The target is an At1g61320/AtMIF1 LRR domain-containing protein from Oryza.

Target sequence: RSMNANIKASTIRLFDEKTLQNILTGIPSVLPHVETLYVEVHVKTQMSGFTQSPLKFTQLKCLTLEITFERGSFDRNSVFQLTCLFVAAPFLEDLYLDMYCSLNRCPLDLDDIVDQPHYHLKMVCIFGFCGNTGQVELAKCILRNALILEQMIIDPKGRYRLDGYFGRQEADEKLVPEDIDGVLTIL

Starting design, a 68-residue minibinder: MKSGSVFSFDGKFYVVLVTEEEESPVIWIRPFDSEEEAARAVRDHGGDTSPDTLAGRIARALKAAFEQ

Modelled complex:
């Protein structure tokens, strides 16, 4: 029977957030050798959580997530779910987050976000950093928990923001002070 | 190489389309409200619809995951 066992890279285009959760649960059995994954997803409501299936993506080394959050869909739960991805892909080395989300400065309750060290992540890029409070807290979480991080690139402009002014200000004010090891680059 | 498959869950029809270019398949997954629209999407994509294809295997794995 024909098996695609030698596939090391894949691109997945998703049109709802439920499918993203189920990709992480179901796809590793079909594509067991994928080390590089590109996922495009539109989040219309709230992200469904990564439930009880950590570590099923242990072969993944490079992940690109192009995420479009429709108005109001990027919230505290989205931050939690994105941070849980680090638990689900413990050997990830490169992470590219291309995010489109609204500017939202509502306070987040951080007591529920549990810090989890990551021992392999070396490169993180966040495109579309508009200064959303959730993006700030996500970036802070990465800086704190990616123990061998070599470079973190913040691009305020992204796909749909030509100016990037507020995102750059938020990165300068909120992220630069947290960059103890000098890994941060703001574009 | 192209493949395509459809599965149903919770009143929606999920189309799985695969285009294999060299070593890096591109996988497209989208829900439709109507079986006719889903079938048209698979026909318009073209390619192999047998259950042994990559699209068929992905569809089965996703359906199983959805049902848990």

All structures here are computer models, and every effect on binding is predicted from them rather than measured.

## Variant 1: Pro25Gln

Pro25Gln, in strand 3 of the binder, is predicted to weaken binding. Like proline, glutamine lies against the target's Ile7 and Ser10. Unlike proline, it has a backbone NH, and new backbone hydrogen bonds join it to target Ala9 and binder Glu23 to target Lys8. Binder Arg57, however, loses contact with target Val30. Extra hydrogen bonds do not guarantee a better interface, and the starting design remains the baseline.

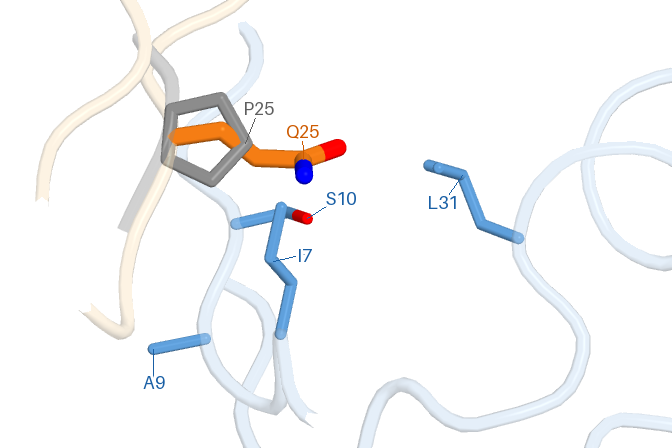
Pro25Gln, with the old side chain in gray, the new one in orange, and target Ile7, Ala9, Ser10 and Leu31 in blue. Here and below, any dashes link polar atoms that lie close in one sampled model; the text counts only contacts that most of the models share.

## Variant 2: Arg30Phe

Arg30Phe, farther along strand 3, leaves predicted binding essentially unchanged. Arginine rests against the target's Phe15, whereas phenylalanine finds no lasting partner. That contact therefore appears dispensable here. The mutation is not kept.

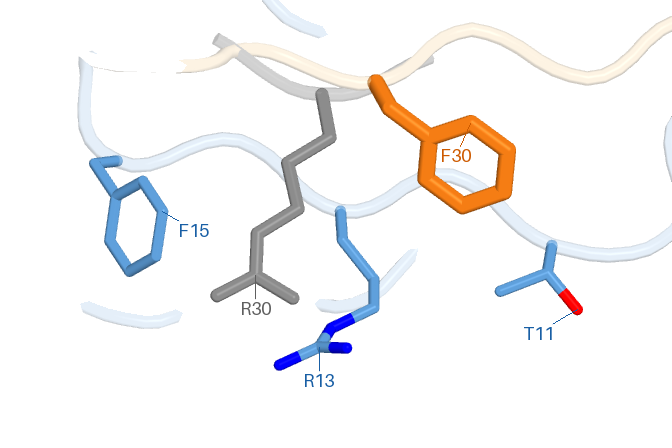
Arg30Phe with target Thr11, Arg13 and Phe15.

## Variant 3: Ile27Tyr/Ile29Tyr

The calculation strongly disfavors Ile27Tyr/Ile29Tyr. In the baseline, these strand 3 isoleucines pair through their backbones with the target strand at Thr11 and Arg13, while their side chains meet the target's hydrophobic Ile12, Leu14 and Ile23. The variant cannot be placed reliably on the target, so its contacts are unknown. Bulky rings with polar tips plausibly fit this surface poorly, though either mutation could be responsible. Both isoleucines stay.

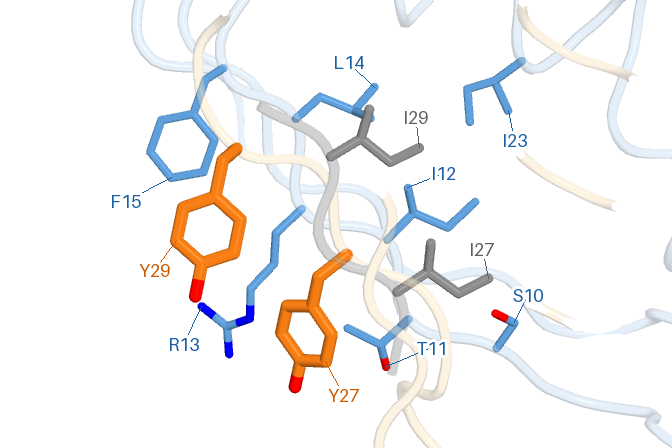
Ile27Tyr/Ile29Tyr superimposed on the baseline pose, with target residues including Ile12, Arg13, Leu14 and Ile23.

## Variant 4: Glu20Tyr

With Glu20Tyr, in strand 2, the modelled interface improves. Glutamate only grazes the target's Asn4, and tyrosine makes no persistent contact with the target, so the contacts do not explain the gain. This variant becomes the baseline.

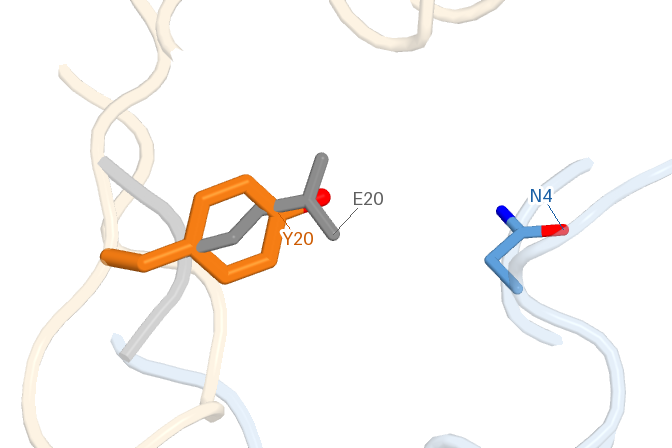
Glu20Tyr with target Asn4.

## Variant 5: Ser24Ala/Pro25Val/Leu62Thr

Ser24Ala/Pro25Val/Leu62Thr underperforms in silico by a wide margin. In strand 3, Ala24 makes fuller contact with target Ala9, and Val25 adds a backbone hydrogen bond to the same residue, although binder Pro31 parts from target Asp16. In helix 2, Leu62 sits against target Ile23, which the shorter, polar threonine hardly reaches. Lost hydrophobic packing may outweigh the gains along the strand, but the three effects cannot be separated. The baseline stands.

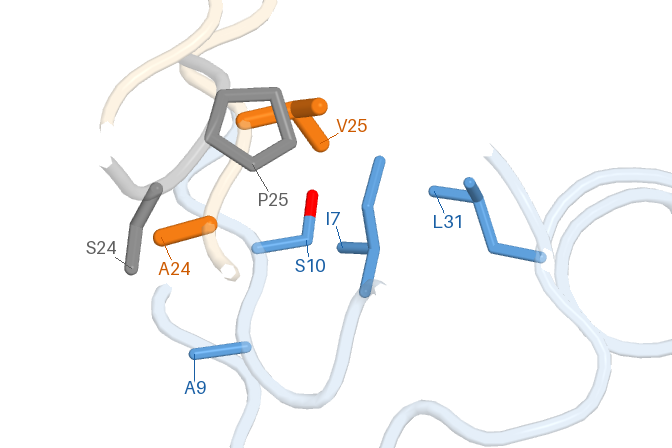
Ser24Ala and Pro25Val with target Ile7, Ala9, Ser10 and Leu31.

## Variant 6: Val26Asp/Phe66Met

The predicted effect of Val26Asp/Phe66Met is positive. In strand 3, aspartate keeps valine's contact with target Thr11 and adds a salt bridge to the positively charged target Arg13. In helix 2, methionine meets target Asn22 just as phenylalanine does. Contacts also appear from binder Tyr14 to target Thr19 and from binder Leu54 to target Leu31. The charge pair is the likeliest explanation, although this variant does not isolate it. Both mutations are carried forward.

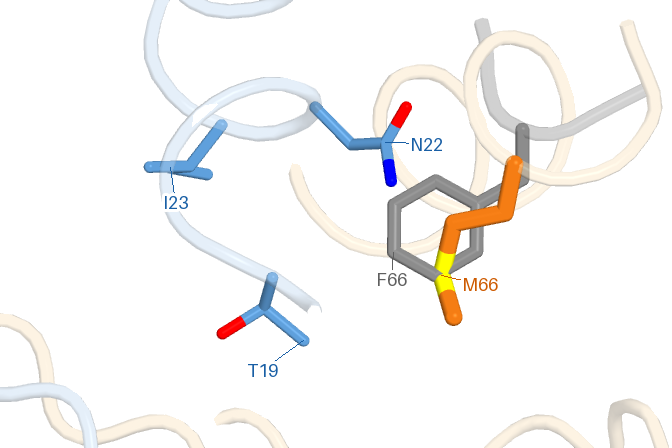
Phe66Met with target Thr19, Asn22 and Ile23.

## Variant 7: Glu22Ala/Ser34Thr

Glu22Ala/Ser34Thr, which alters two loop positions, is roughly neutral in the calculation. Alanine gives up the glutamate's faint contacts with target Met3 and Ile7, and binder position 34 engages the target in neither form. Both positions seem peripheral, and the baseline is retained.

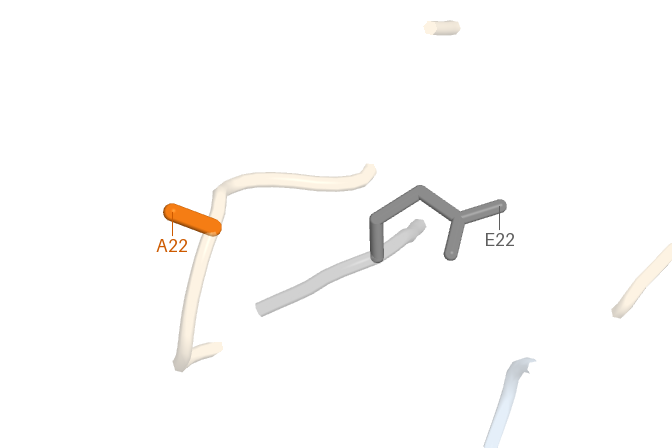
Glu22Ala, with the baseline binder superimposed on the new pose and no target residue near enough to draw.

## Variant 8: Ile27Phe/Ala61Tyr/Leu62Phe

With Ile27Phe/Ala61Tyr/Leu62Phe, the modelled interface deteriorates sharply. Each ring finds hydrophobic partners. Phe27 keeps the strand pairing and reaches target Leu31, while in helix 2 Tyr61 leans on target Val30 and Phe62 spreads over target Ile23, Gly26, Ile27 and Val30. Along strand 3, however, the binder's Pro25, Trp28 and Pro31 lose their packing with the target's Ser10, Phe15 and Asp16, respectively. The added bulk may disturb how the strand is seated. None of these mutations is kept.

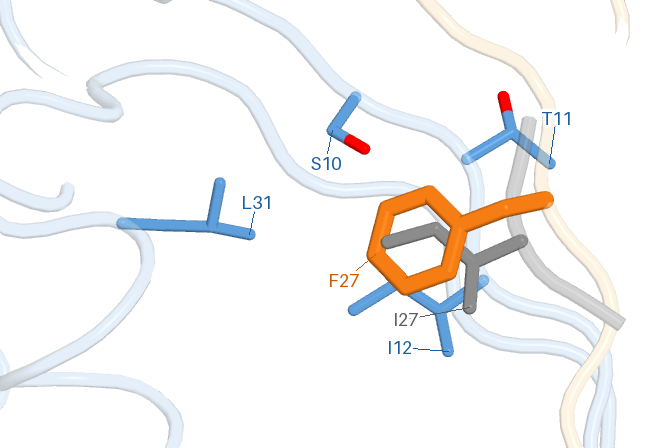
Ile27Phe with target Ser10, Thr11, Ile12 and Leu31.

## Variant 9: Ile29Val/Ala41Ser

Ile29Val/Ala41Ser performs about as well as the baseline in silico. Valine preserves the backbone hydrogen bonds to target Arg13 and Phe15 and the contact with target Leu14, but, being a carbon smaller, falls short of target Ile23. Binder position 41, in helix 1, has no stable target contact before or after. Position 29 thus seems to tolerate a smaller branched side chain. The baseline is unchanged.

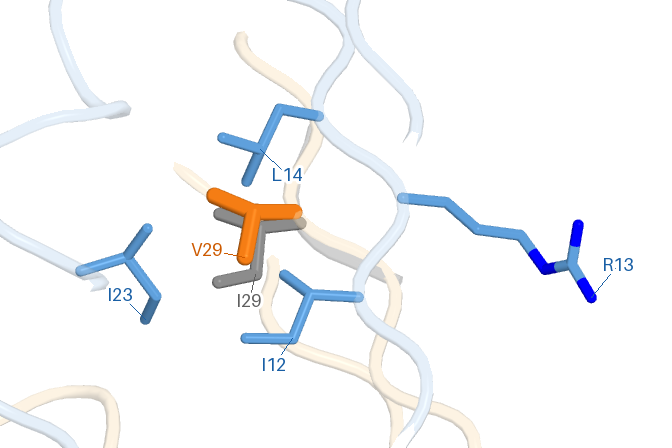
Ile29Val with target Ile12, Arg13, Leu14 and Ile23.

## Variant 10: Asp26Ser/Leu54Met

Asp26Ser/Leu54Met is predicted to weaken binding greatly. Uncharged serine cannot form the salt bridge to target Arg13 and only brushes target Thr11. Methionine, in helix 2, retains leucine's contact with target Leu31, while nearby binder Arg57 loses a hydrogen bond to target Asn4. That bond also disappears in variant 9 without evident cost, so the missing salt bridge is the stronger suspect, though methionine may contribute. Both mutations are discarded.

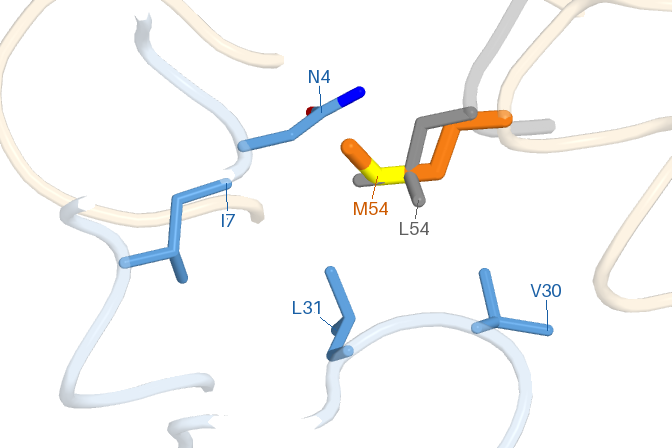
Leu54Met with target Asn4, Ile7, Val30 and Leu31.

## Variant 11: Glu22Gly/Pro25Ala/His45Phe

Glu22Gly/Pro25Ala/His45Phe is favored by the calculation. Ala25 stays against target Ile7, gives up proline's contacts with target Ser10, and gains a backbone hydrogen bond to target Ala9. The pairing extends to binder Glu23 and target Lys8, and binder Tyr20 now meets target Ile7, although some contacts elsewhere lapse, including that of binder Trp28 with target Phe15. Gly22, in the loop, only skims the target, and position 45, in helix 1, remains unengaged.

Glutamine and valine at position 25 extend the pairing too, yet their variants underperform, so these bonds alone cannot account for the gain. Alanine's small size or glycine's flexibility may let them form with less strain, but no mutation can be credited individually. All three enter the baseline.

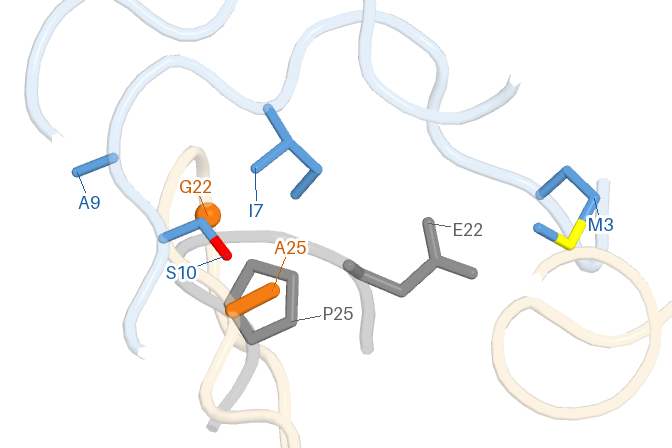
Glu22Gly and Pro25Ala with target Met3, Ile7, Ala9 and Ser10.

## Variant 12: Ser24Thr/Arg30Glu

For Ser24Thr/Arg30Glu, toward opposite ends of strand 3, the predicted effect is negative. Threonine contacts target Ala9 more fully than serine does, and glutamate takes arginine's place against target Phe15, so the contacts offer no clear cause. Reversing the charge not far from target Asp16 is one possibility. Neither mutation is adopted.

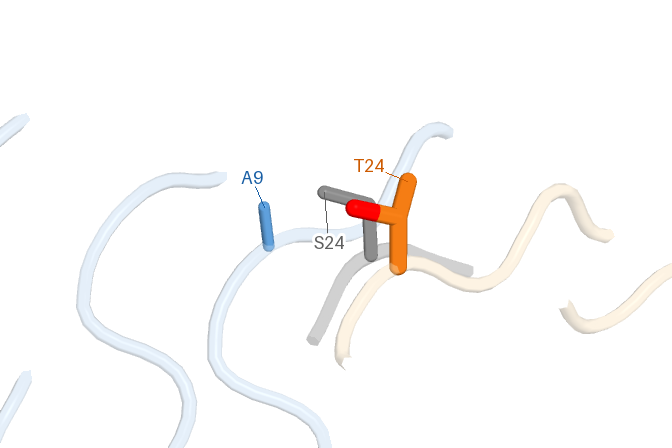
Ser24Thr with target Ala9.

## Variant 13: Glu23Gln/Ile27Phe/Ile58Val

Glu23Gln/Ile27Phe/Ile58Val underperforms the baseline in silico. In the loop, glutamine keeps the backbone bonds to target Lys8 and Ala9, but loses contact with target Asn6 and removes a negative charge beside the lysine. Val58, in helix 2, preserves the contacts with the target's Ile27 and Val30. The binder's Phe27 again reaches target Leu31, while binder Leu54 trades that residue for target Asn4 and binder Tyr20 leaves target Ile7. The ring may be displacing existing packing, though the lost charge could also matter. The baseline holds.

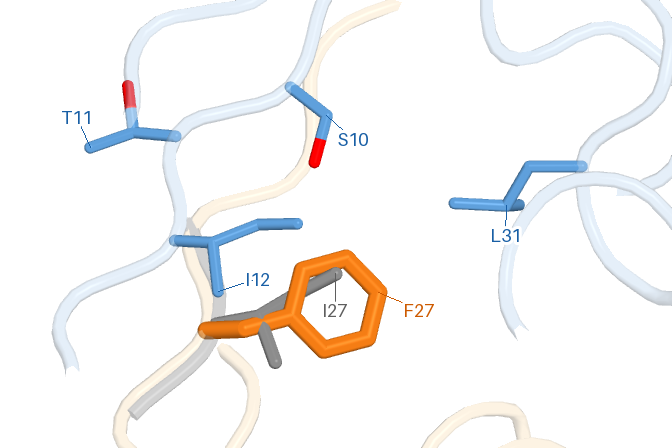
Ile27Phe alongside target Ser10, Thr11, Ile12 and Leu31.

## Variant 14: Glu23Trp/Arg30Phe

The calculation disfavors Glu23Trp/Arg30Phe. Tryptophan maintains the loop's backbone pairing but loses target Asn6, and phenylalanine, like arginine, lies against target Phe15. Binder Tyr14 and Pro31 gain contacts with target Asp16, but the salt bridge from binder Asp26 to target Arg13 is lost. Because Arg30Phe alone is neutral in the starting design, suspicion falls mainly on Glu23Trp. The variant is set aside.

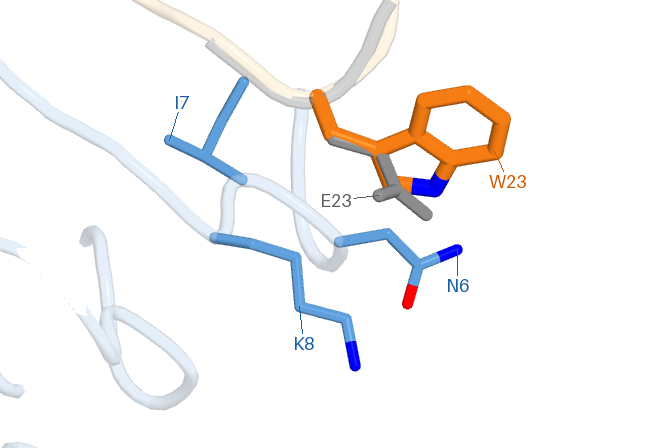
Glu23Trp with target Asn6, Ile7 and Lys8.

## Variant 15: Asp26Val

Asp26Val, which restores the starting residue, is predicted to weaken binding. Valine rests against target Thr11 but cannot pair with the charge of target Arg13. This single mutation isolates the advantage of aspartate and supports the salt bridge interpretation of variants 6 and 10. Asp26 is retained.

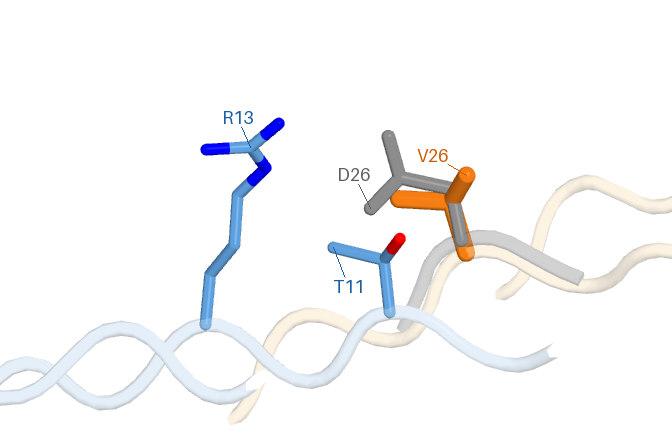
Asp26Val with target Thr11 and Arg13.

## What the target wants from a binder

The best design is variant 11, which carries Glu20Tyr/Glu22Gly/Pro25Ala/Val26Asp/His45Phe/Phe66Met. It far outperforms the starting design in silico, and its interface is modelled with confidence.

Final sequence: MKSGSVFSFDGKFYVVLVTYEGESADIWIRPFDSEEEAARAVRDFGGDTSPDTLAGRIARALKAAMEQ

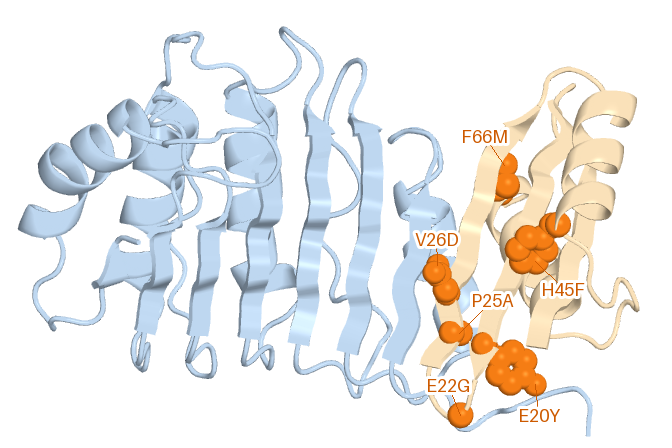
The final complex, with the target in pale blue, the binder in pale orange, and side chains that differ from the start as orange spheres.

The predictions favor a binder whose strand 3 and preceding loop pair, backbone to backbone, with the target from Lys8 to Arg13. The best supported side chain preference is aspartate at binder position 26, opposite target Arg13. Branched aliphatic residues at binder positions 27 and 29 cover target Ile12 and Leu14. Beside them, Leu54, Ile58 and Leu62 of binder helix 2 meet the target's hydrophobic Ile23, Ile27, Val30 and Leu31.

At the start of the paired segment, the calculation favors glutamate at binder position 23 and small residues at 22 and 25, although this evidence comes mostly from combined mutations. Tyrosine at 20 is favored on its own for reasons that are unclear, and position 30 can accept phenylalanine in the starting design.

The changes to avoid, again judging largely from combinations, are aromatic bulk at binder positions 27, 29 and 62, a short polar residue at 62, glutamine at 25, and loss of the negative charge at 23 or 26. In these models, matching the target's shape and charge appears to matter more than adding contacts.